A tyrosine on a strand of the target, a bacterial endonuclease, lay within the binding site, between an exposed phenylalanine and a group of charged side chains. A 91-residue minibinder met this surface mainly through its fourth helix. All structures, and all effects of mutations on binding, were computed rather than measured.

Target sequence: METEDCKGYIYILTTKDNNVLYIGSTVDLKRRLRQHKNGHTIFTHKYHLSKLVWYQEFASISNARIREKQMKKWNRQWKINIINKLNPHWTDLDL

Starting binder: DEEAEARLRARARVLAPAIKYAKENGENKAFADFAQLFVDTFMESDDIDDKKRGMKFIKSILEENQNLPAEEAAAVASSLEHLEDEIELQQ

In silico complex, binder last:
């Protein structure tokens, strides 16, 4: 609502081939993922970024967005490392 | 604060033609930078109608810029997600 303290999520989408990583944040992960799958998000639909390989819940969406900005500056290997820790087979977590 | 909102609108008025110019000239990094700043401008606003107008503009111009490389398009799309969430929270 008006509060910056509501829960938030960071998530990582990738292609079938794991070639491209997309980092996003949202207050409602299930709704956002449905939008990606239904083609309502132009970029991720165009590039077939529909496999969810990682996410993390935050108590505050503001903190999630700060962390997201930091993660976008990470090299690709650092992103791969956090995915490998929690999802070593890169399966679609499909919420 | 009405003066703060007027400053945000003035910044958006400068950024909109800069975004169009960057698209027309294939300046991909400038397009992404200006578009993200444009979205951030509306993230700061308390006026939901302005947020919706800004969101509509960016969605439209991102669709028109079909040759935008994936990395630049992803950056704009991510910023747009944030604005979409803020609009949903205010409604």

Each round mutated the best design so far, termed the reference. Mutations always refer to the binder.

## Round 1

Glu81Ile/Leu89Val replaced a glutamate that hydrogen-bonded to target Tyr11, Tyr22 and His36, and a leucine resting on target Val27. With these mutations, the binder was predicted to hold the target far less firmly. No reliable complex emerged. Isoleucine cannot make the glutamate's side-chain hydrogen bonds, a plausible cause, although neither mutation was tested alone.

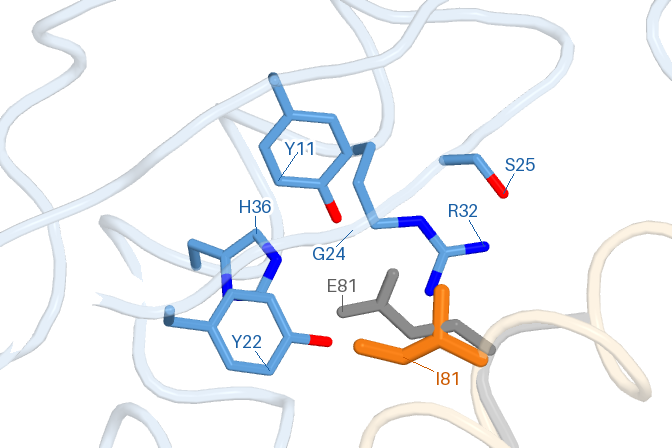
Glu81Ile near target Tyr11, Tyr22 and His36, with the old side chain gray, the new one orange and target residues blue. Here and below, any dashes link polar atoms that lie close in one sampled model; a bond that most other predictions lack is treated as absent in the text.

## Round 2

Asp85Gln/Glu88Asp altered an aspartate salt-bridged to target Arg31, Arg32 and Arg65, and a glutamate that grazed Arg31. For this variant, predicted binding deteriorated sharply. The binder could not be placed with confidence, perhaps because neutral glutamine compensated the arginine cluster poorly.

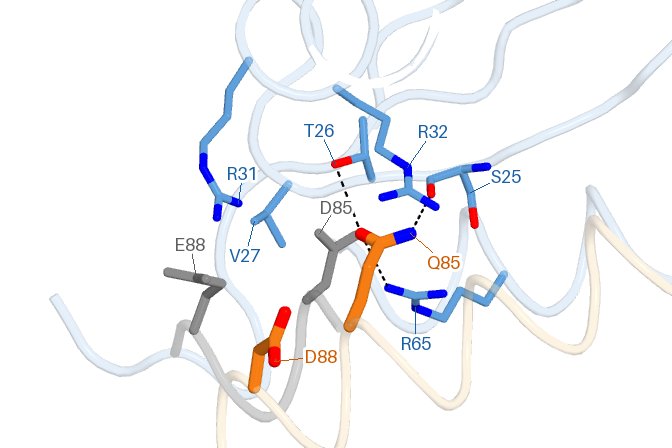
Asp85Gln/Glu88Asp near target Arg31, Arg32 and Arg65.

## Round 3

Ala74Leu/Leu89Ala enlarged an alanine lying against target Tyr22 and Phe43 and shortened the leucine on target Val27. When assessed computationally, the binder performed much like the reference, which was kept. Leu74 additionally reached target Thr44, Tyr47 and Leu49, while Ala89 touched target Thr3. Gains and losses may have cancelled, or both may have mattered little.

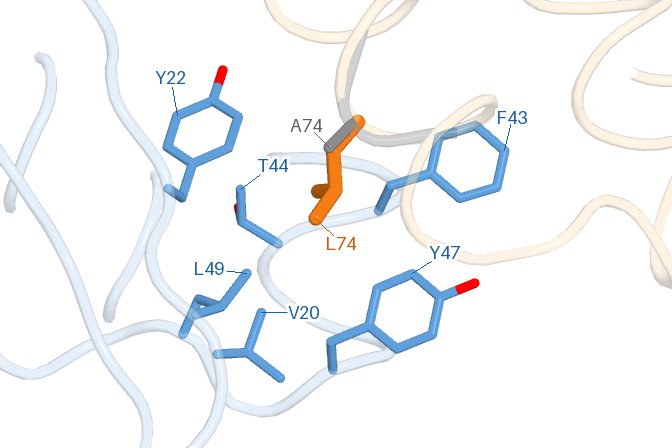
Ala74Leu among target Tyr22, Phe43, Tyr47 and Leu49.

## Round 4

Asp85Gln/Leu89Val changed the aspartate facing the target's three arginines and the leucine on its Val27. The affinity prediction went down, and no dependable pose was found. Both variants containing Gln85 had now lost ground, suggesting a preference for negative charge there.

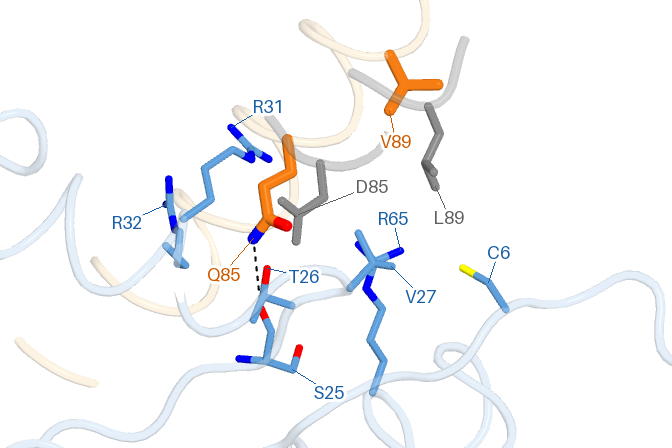
Asp85Gln/Leu89Val near target Val27, Arg31, Arg32 and Arg65.

## Round 5

Leu68Asn/Ser78Thr replaced a loop leucine that brushed target Tyr47 and a serine hydrogen-bonded to target Tyr22, Glu68 and Lys72. Applied to the reference, the pair yielded a far looser binder in the model. Its placement was uncertain. Threonine's extra methyl group may have crowded a close approach between helix and target.

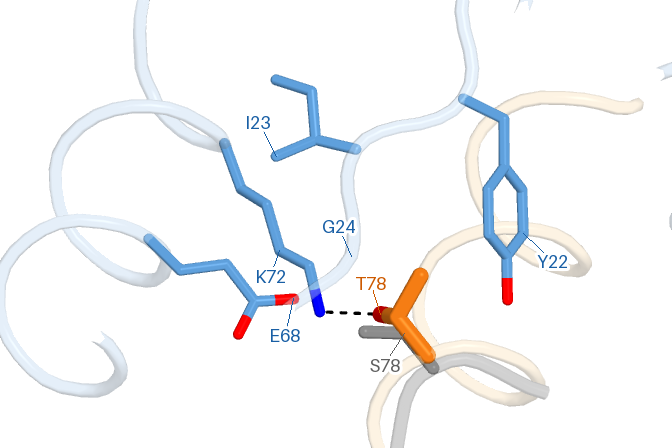
Ser78Thr beside target Tyr22, Glu68 and Lys72.

## Round 6

Ala74Gly/Glu81Ile changed the alanine on target Tyr22 and Phe43 and the glutamate bonded to target Tyr11, Tyr22 and His36. Once these were introduced, the computed interaction weakened greatly, leaving no credible pose. This again implicated Ile81, although glycine could also have destabilized the helix.

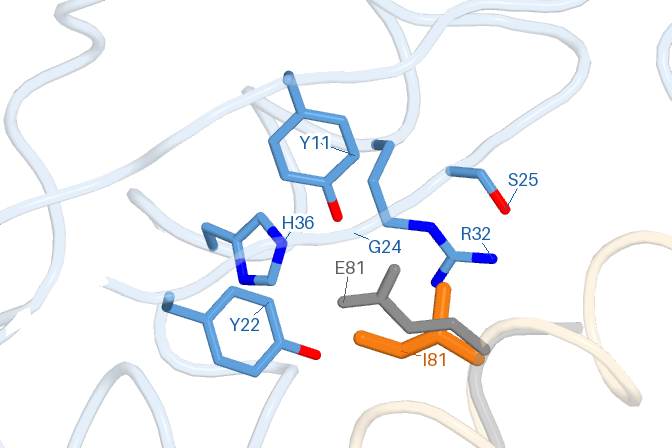
Glu81Ile, laid onto the earlier design's pose, near target Tyr11, Tyr22 and His36.

## Round 7

Ala74Val/Ala77Lys replaced two alanines that sat against target Phe43. With both mutations, the binder was expected to hold the target much less firmly. No trustworthy complex was obtained. Valine favors helices less than alanine does, and a long, charged lysine probably suited the aromatic patch poorly.

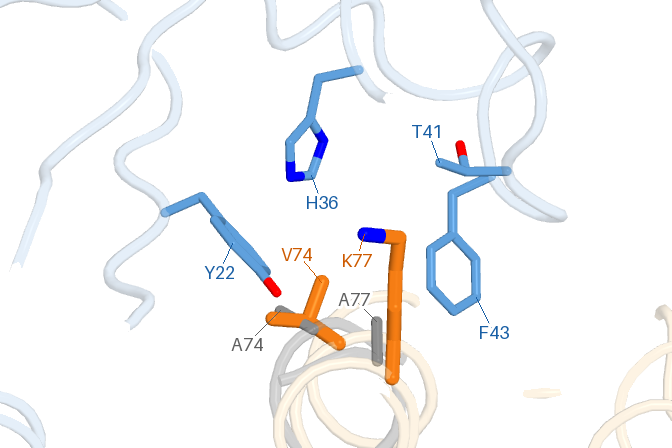
Ala74Val/Ala77Lys near target Tyr22 and Phe43.

## Round 8

Met55Tyr/Ser78Gly changed a third-helix methionine with no persistent target contact and the serine bonded to target Tyr22, Glu68 and Lys72. For this variant, predicted binding improved, and it became the reference. Tyr55 and binder Glu84 both gained hydrogen bonds to target His40, whereas Gly78 only skimmed Tyr22 and Lys72. The new bonds may have outweighed those lost, but the two mutations were not separated.

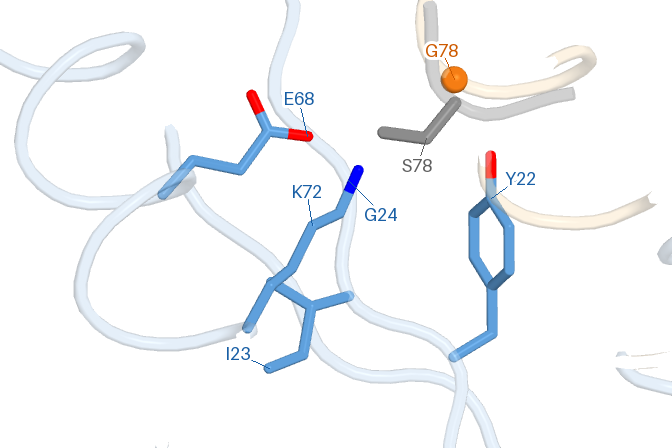
Ser78Gly beside target Tyr22, Glu68 and Lys72.

## Round 9

Glu86Asp/Leu89Ala shortened a glutamate salt-bridged to target Arg65 and a leucine now contacting target Cys6 and Val27. On computational assessment, the binder fell far short of the reference and had no well-defined pose. Aspartate retains the charge but, being one methylene shorter, may have failed to reach Arg65.

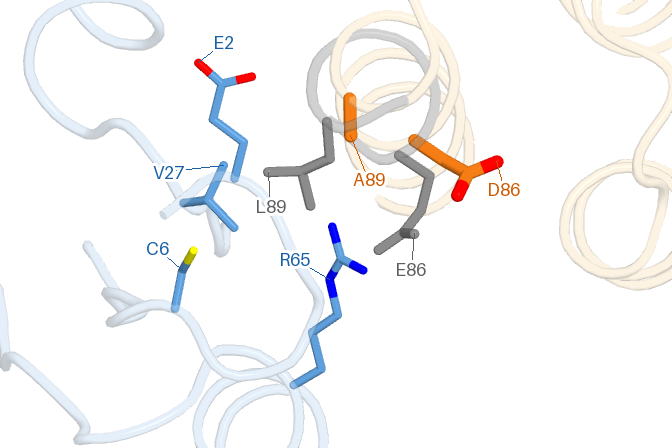
Glu86Asp/Leu89Ala near target Cys6, Val27 and Arg65.

## Round 10

Gly78Ser/Leu89Ala restored serine where glycine skimmed target Tyr22 and Lys72, and trimmed the leucine on target Cys6 and Val27. Predicted affinity dropped. Ser78 hydrogen-bonded to target Glu68, Lys72 and the Ile23 backbone, but Ala89 made no lasting contact and binder Tyr55 lost its bond to target His40. These losses possibly exceeded what serine recovered.

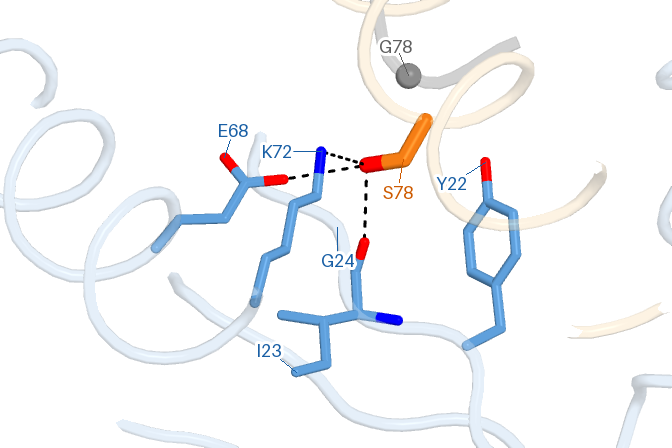
Gly78Ser beside target Ile23, Glu68 and Lys72.

## Round 11

Gly78Ser/His82Asn replaced the same lightly contacting glycine and a histidine hydrogen-bonded to target Ser25 and Glu68. Applied to the reference, the pair yielded a tighter predicted binder and was carried forward. Ser78 bonded as in round 10, Asn82 kept the histidine's partners, and binder Asp40 and Met43 engaged target Lys69 and Arg65, respectively. The smaller asparagine may have fitted better beside serine, although this variant also differed from the previous one in retaining Leu89. The Tyr55 bond was again lost, so it appeared dispensable.

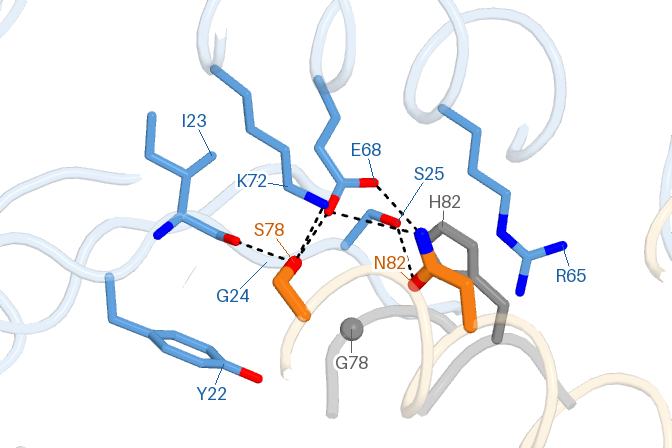
Gly78Ser/His82Asn near target Ser25, Arg65, Glu68 and Lys72.

## Round 12

Asp40Asn/Glu71Asp altered an aspartate paired with target Lys69 and a glutamate that engaged target Arg76 and the Leu21 backbone. Once they were introduced, the modelled interaction weakened greatly. Asn40 scarcely met Lys69, and Asp71 only brushed target Val20. Losing charge at one position and reach at the other probably broke the two salt bridges.

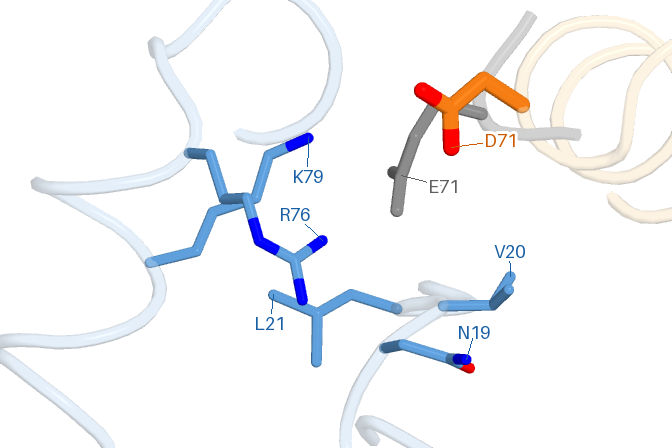
Glu71Asp near target Val20, Leu21 and Arg76.

## Round 13

Glu71Ala/Ser78Ala replaced that same glutamate and the serine bonded to target Ile23, Glu68 and Lys72. With two alanines, the binder was predicted to grip the target far less firmly. No reliable pose remained, plausibly because methyl groups could not sustain either set of polar contacts.

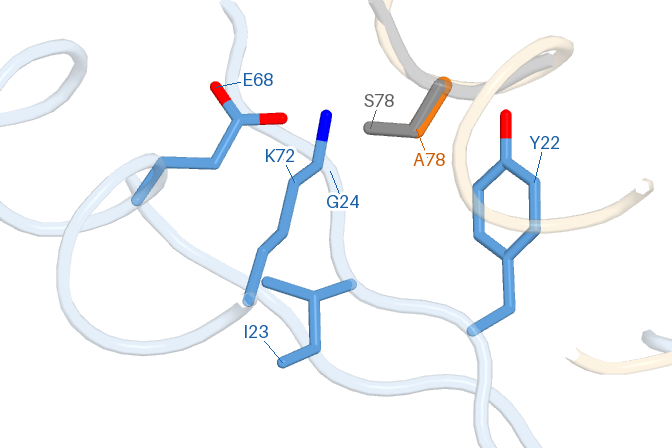
Ser78Ala beside target Ile23, Glu68 and Lys72.

## Round 14

Gln36Tyr/Ala77Val enlarged a glutamine that grazed target Lys72 and an alanine on target Phe43. For this variant, computed binding deteriorated. Tyr36 made only glancing contacts, Val77 added packing against target Tyr22, and binder Ser79 lost its hydrogen bond to Lys72. Together with round 7, this suggested that position 77 suited a small residue.

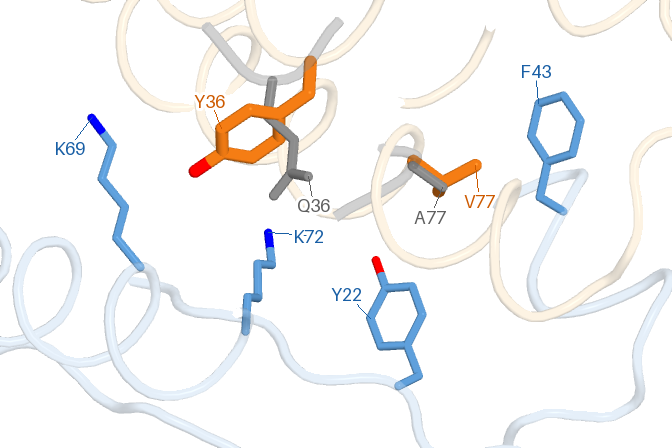
Gln36Tyr/Ala77Val near target Tyr22, Phe43, Lys69 and Lys72.

## Round 15

Arg11Lys/Leu89Ala changed a first-helix arginine with no stable target contact and the leucine, which now lay against target Thr3. When assessed, the binder was predicted to outperform the reference and replaced it. Neither new residue touched the target consistently, so the contacts did not explain the gain. Leu89 was evidently unnecessary in this background.

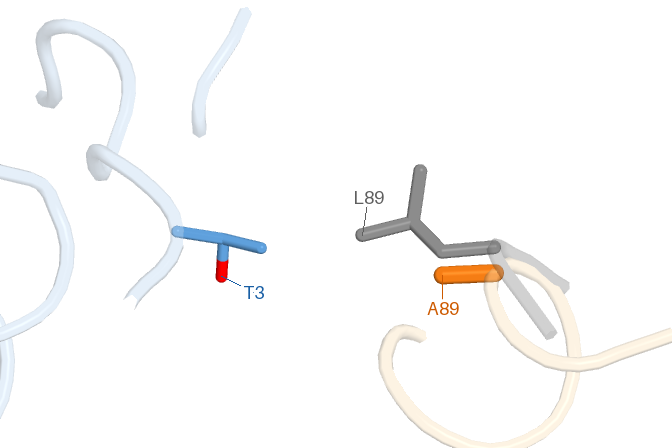
Leu89Ala near target Thr3.

## Round 16

Asp47Asn/Ala75Asp replaced a loop aspartate lacking regular target contact and an alanine that just reached target Lys72. The affinity prediction went up, and both mutations were retained. Asn47 remained unengaged, while Asp75 lay against Lys72 and formed a backbone hydrogen bond with it. Negative charge near this lysine may have helped, although no salt bridge was seen.

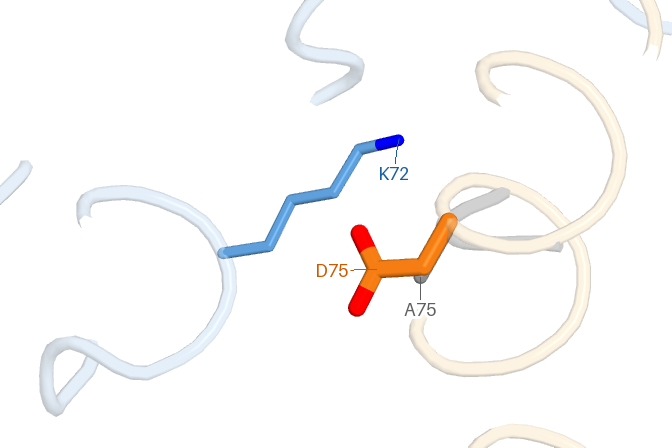
Ala75Asp beside target Lys72.

## Round 17

Asp75Phe/Glu86Asp changed the aspartate on target Lys72 and the glutamate paired with target Arg65. Applied to the reference, they yielded a much looser binder in the model. Phe75 still lay on Lys72 but lacked the hydrogen bond, and Asp86 hardly reached Arg65. As in round 9, shortening this acid was a likely contributor.

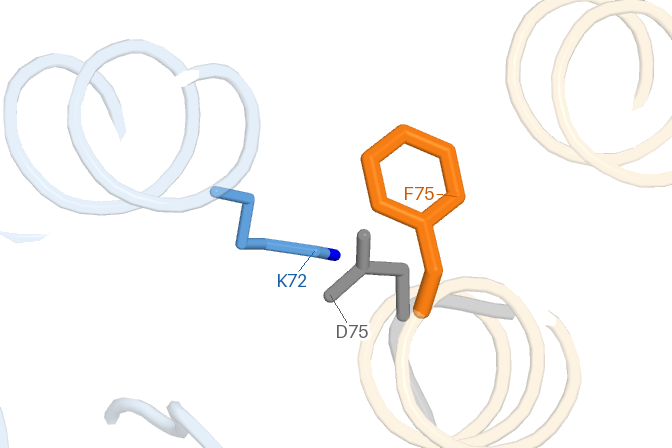
Asp75Phe beside target Lys72.

## Round 18

Asp75Phe/Glu81Gln replaced the same aspartate and a glutamate that bonded to target Tyr11 and Tyr22 and formed a salt bridge with target Arg32. Once these were introduced, the predicted interaction weakened. Phe75 and Gln81 kept only packing contacts, with Lys72 and Arg32 respectively. The lost polar bonds were a probable cause, though the two mutations' shares were unresolved.

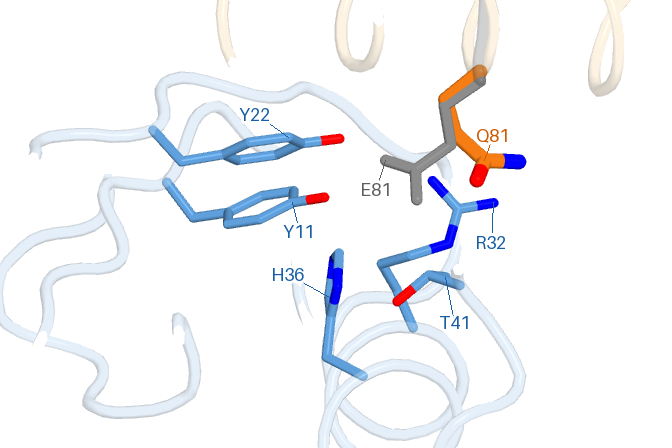
Glu81Gln near target Tyr11, Tyr22 and Arg32.

## Final design and target preferences

The best design came from round 16 and was predicted to bind far better than the start. It carried Arg11Lys/Asp47Asn/Met55Tyr/Ala75Asp/His82Asn/Leu89Ala.

Final binder: DEEAEARLRAKARVLAPAIKYAKENGENKAFADFAQLFVDTFMESDNIDDKKRGYKFIKSILEENQNLPAEEAADVASSLENLEDEIEAQQ

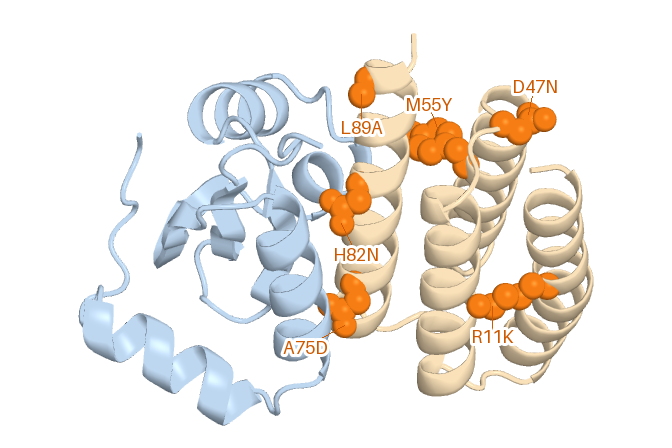
The final complex, with the target pale blue, the binder pale orange and side chains differing from the start as orange spheres.

The predictions favored a helix presenting acidic side chains to the target's basic ones: binder Glu81 and Asp85 at Arg32, Glu86 at Arg65 and Asp75 beside Lys72, supported by Asp40 from the second helix at Lys69. Glu81 also bonded to the target's Tyr11 and Tyr22. Compact polar residues, binder Ser78 and Asn82, suited the surface around target Glu68, while alanines 73, 74 and 77 covered target Phe43. Leucine at 74, glycine at 78 and alanine at 89 were tolerated in some combinations.

The predictions disfavored variants that neutralized binder positions 40, 81 or 85, shortened the glutamates at 71 or 86, enlarged Ala77, or placed phenylalanine at 75 or threonine or alanine at 78. Because every round paired two mutations, these preferences for individual positions remained inferences.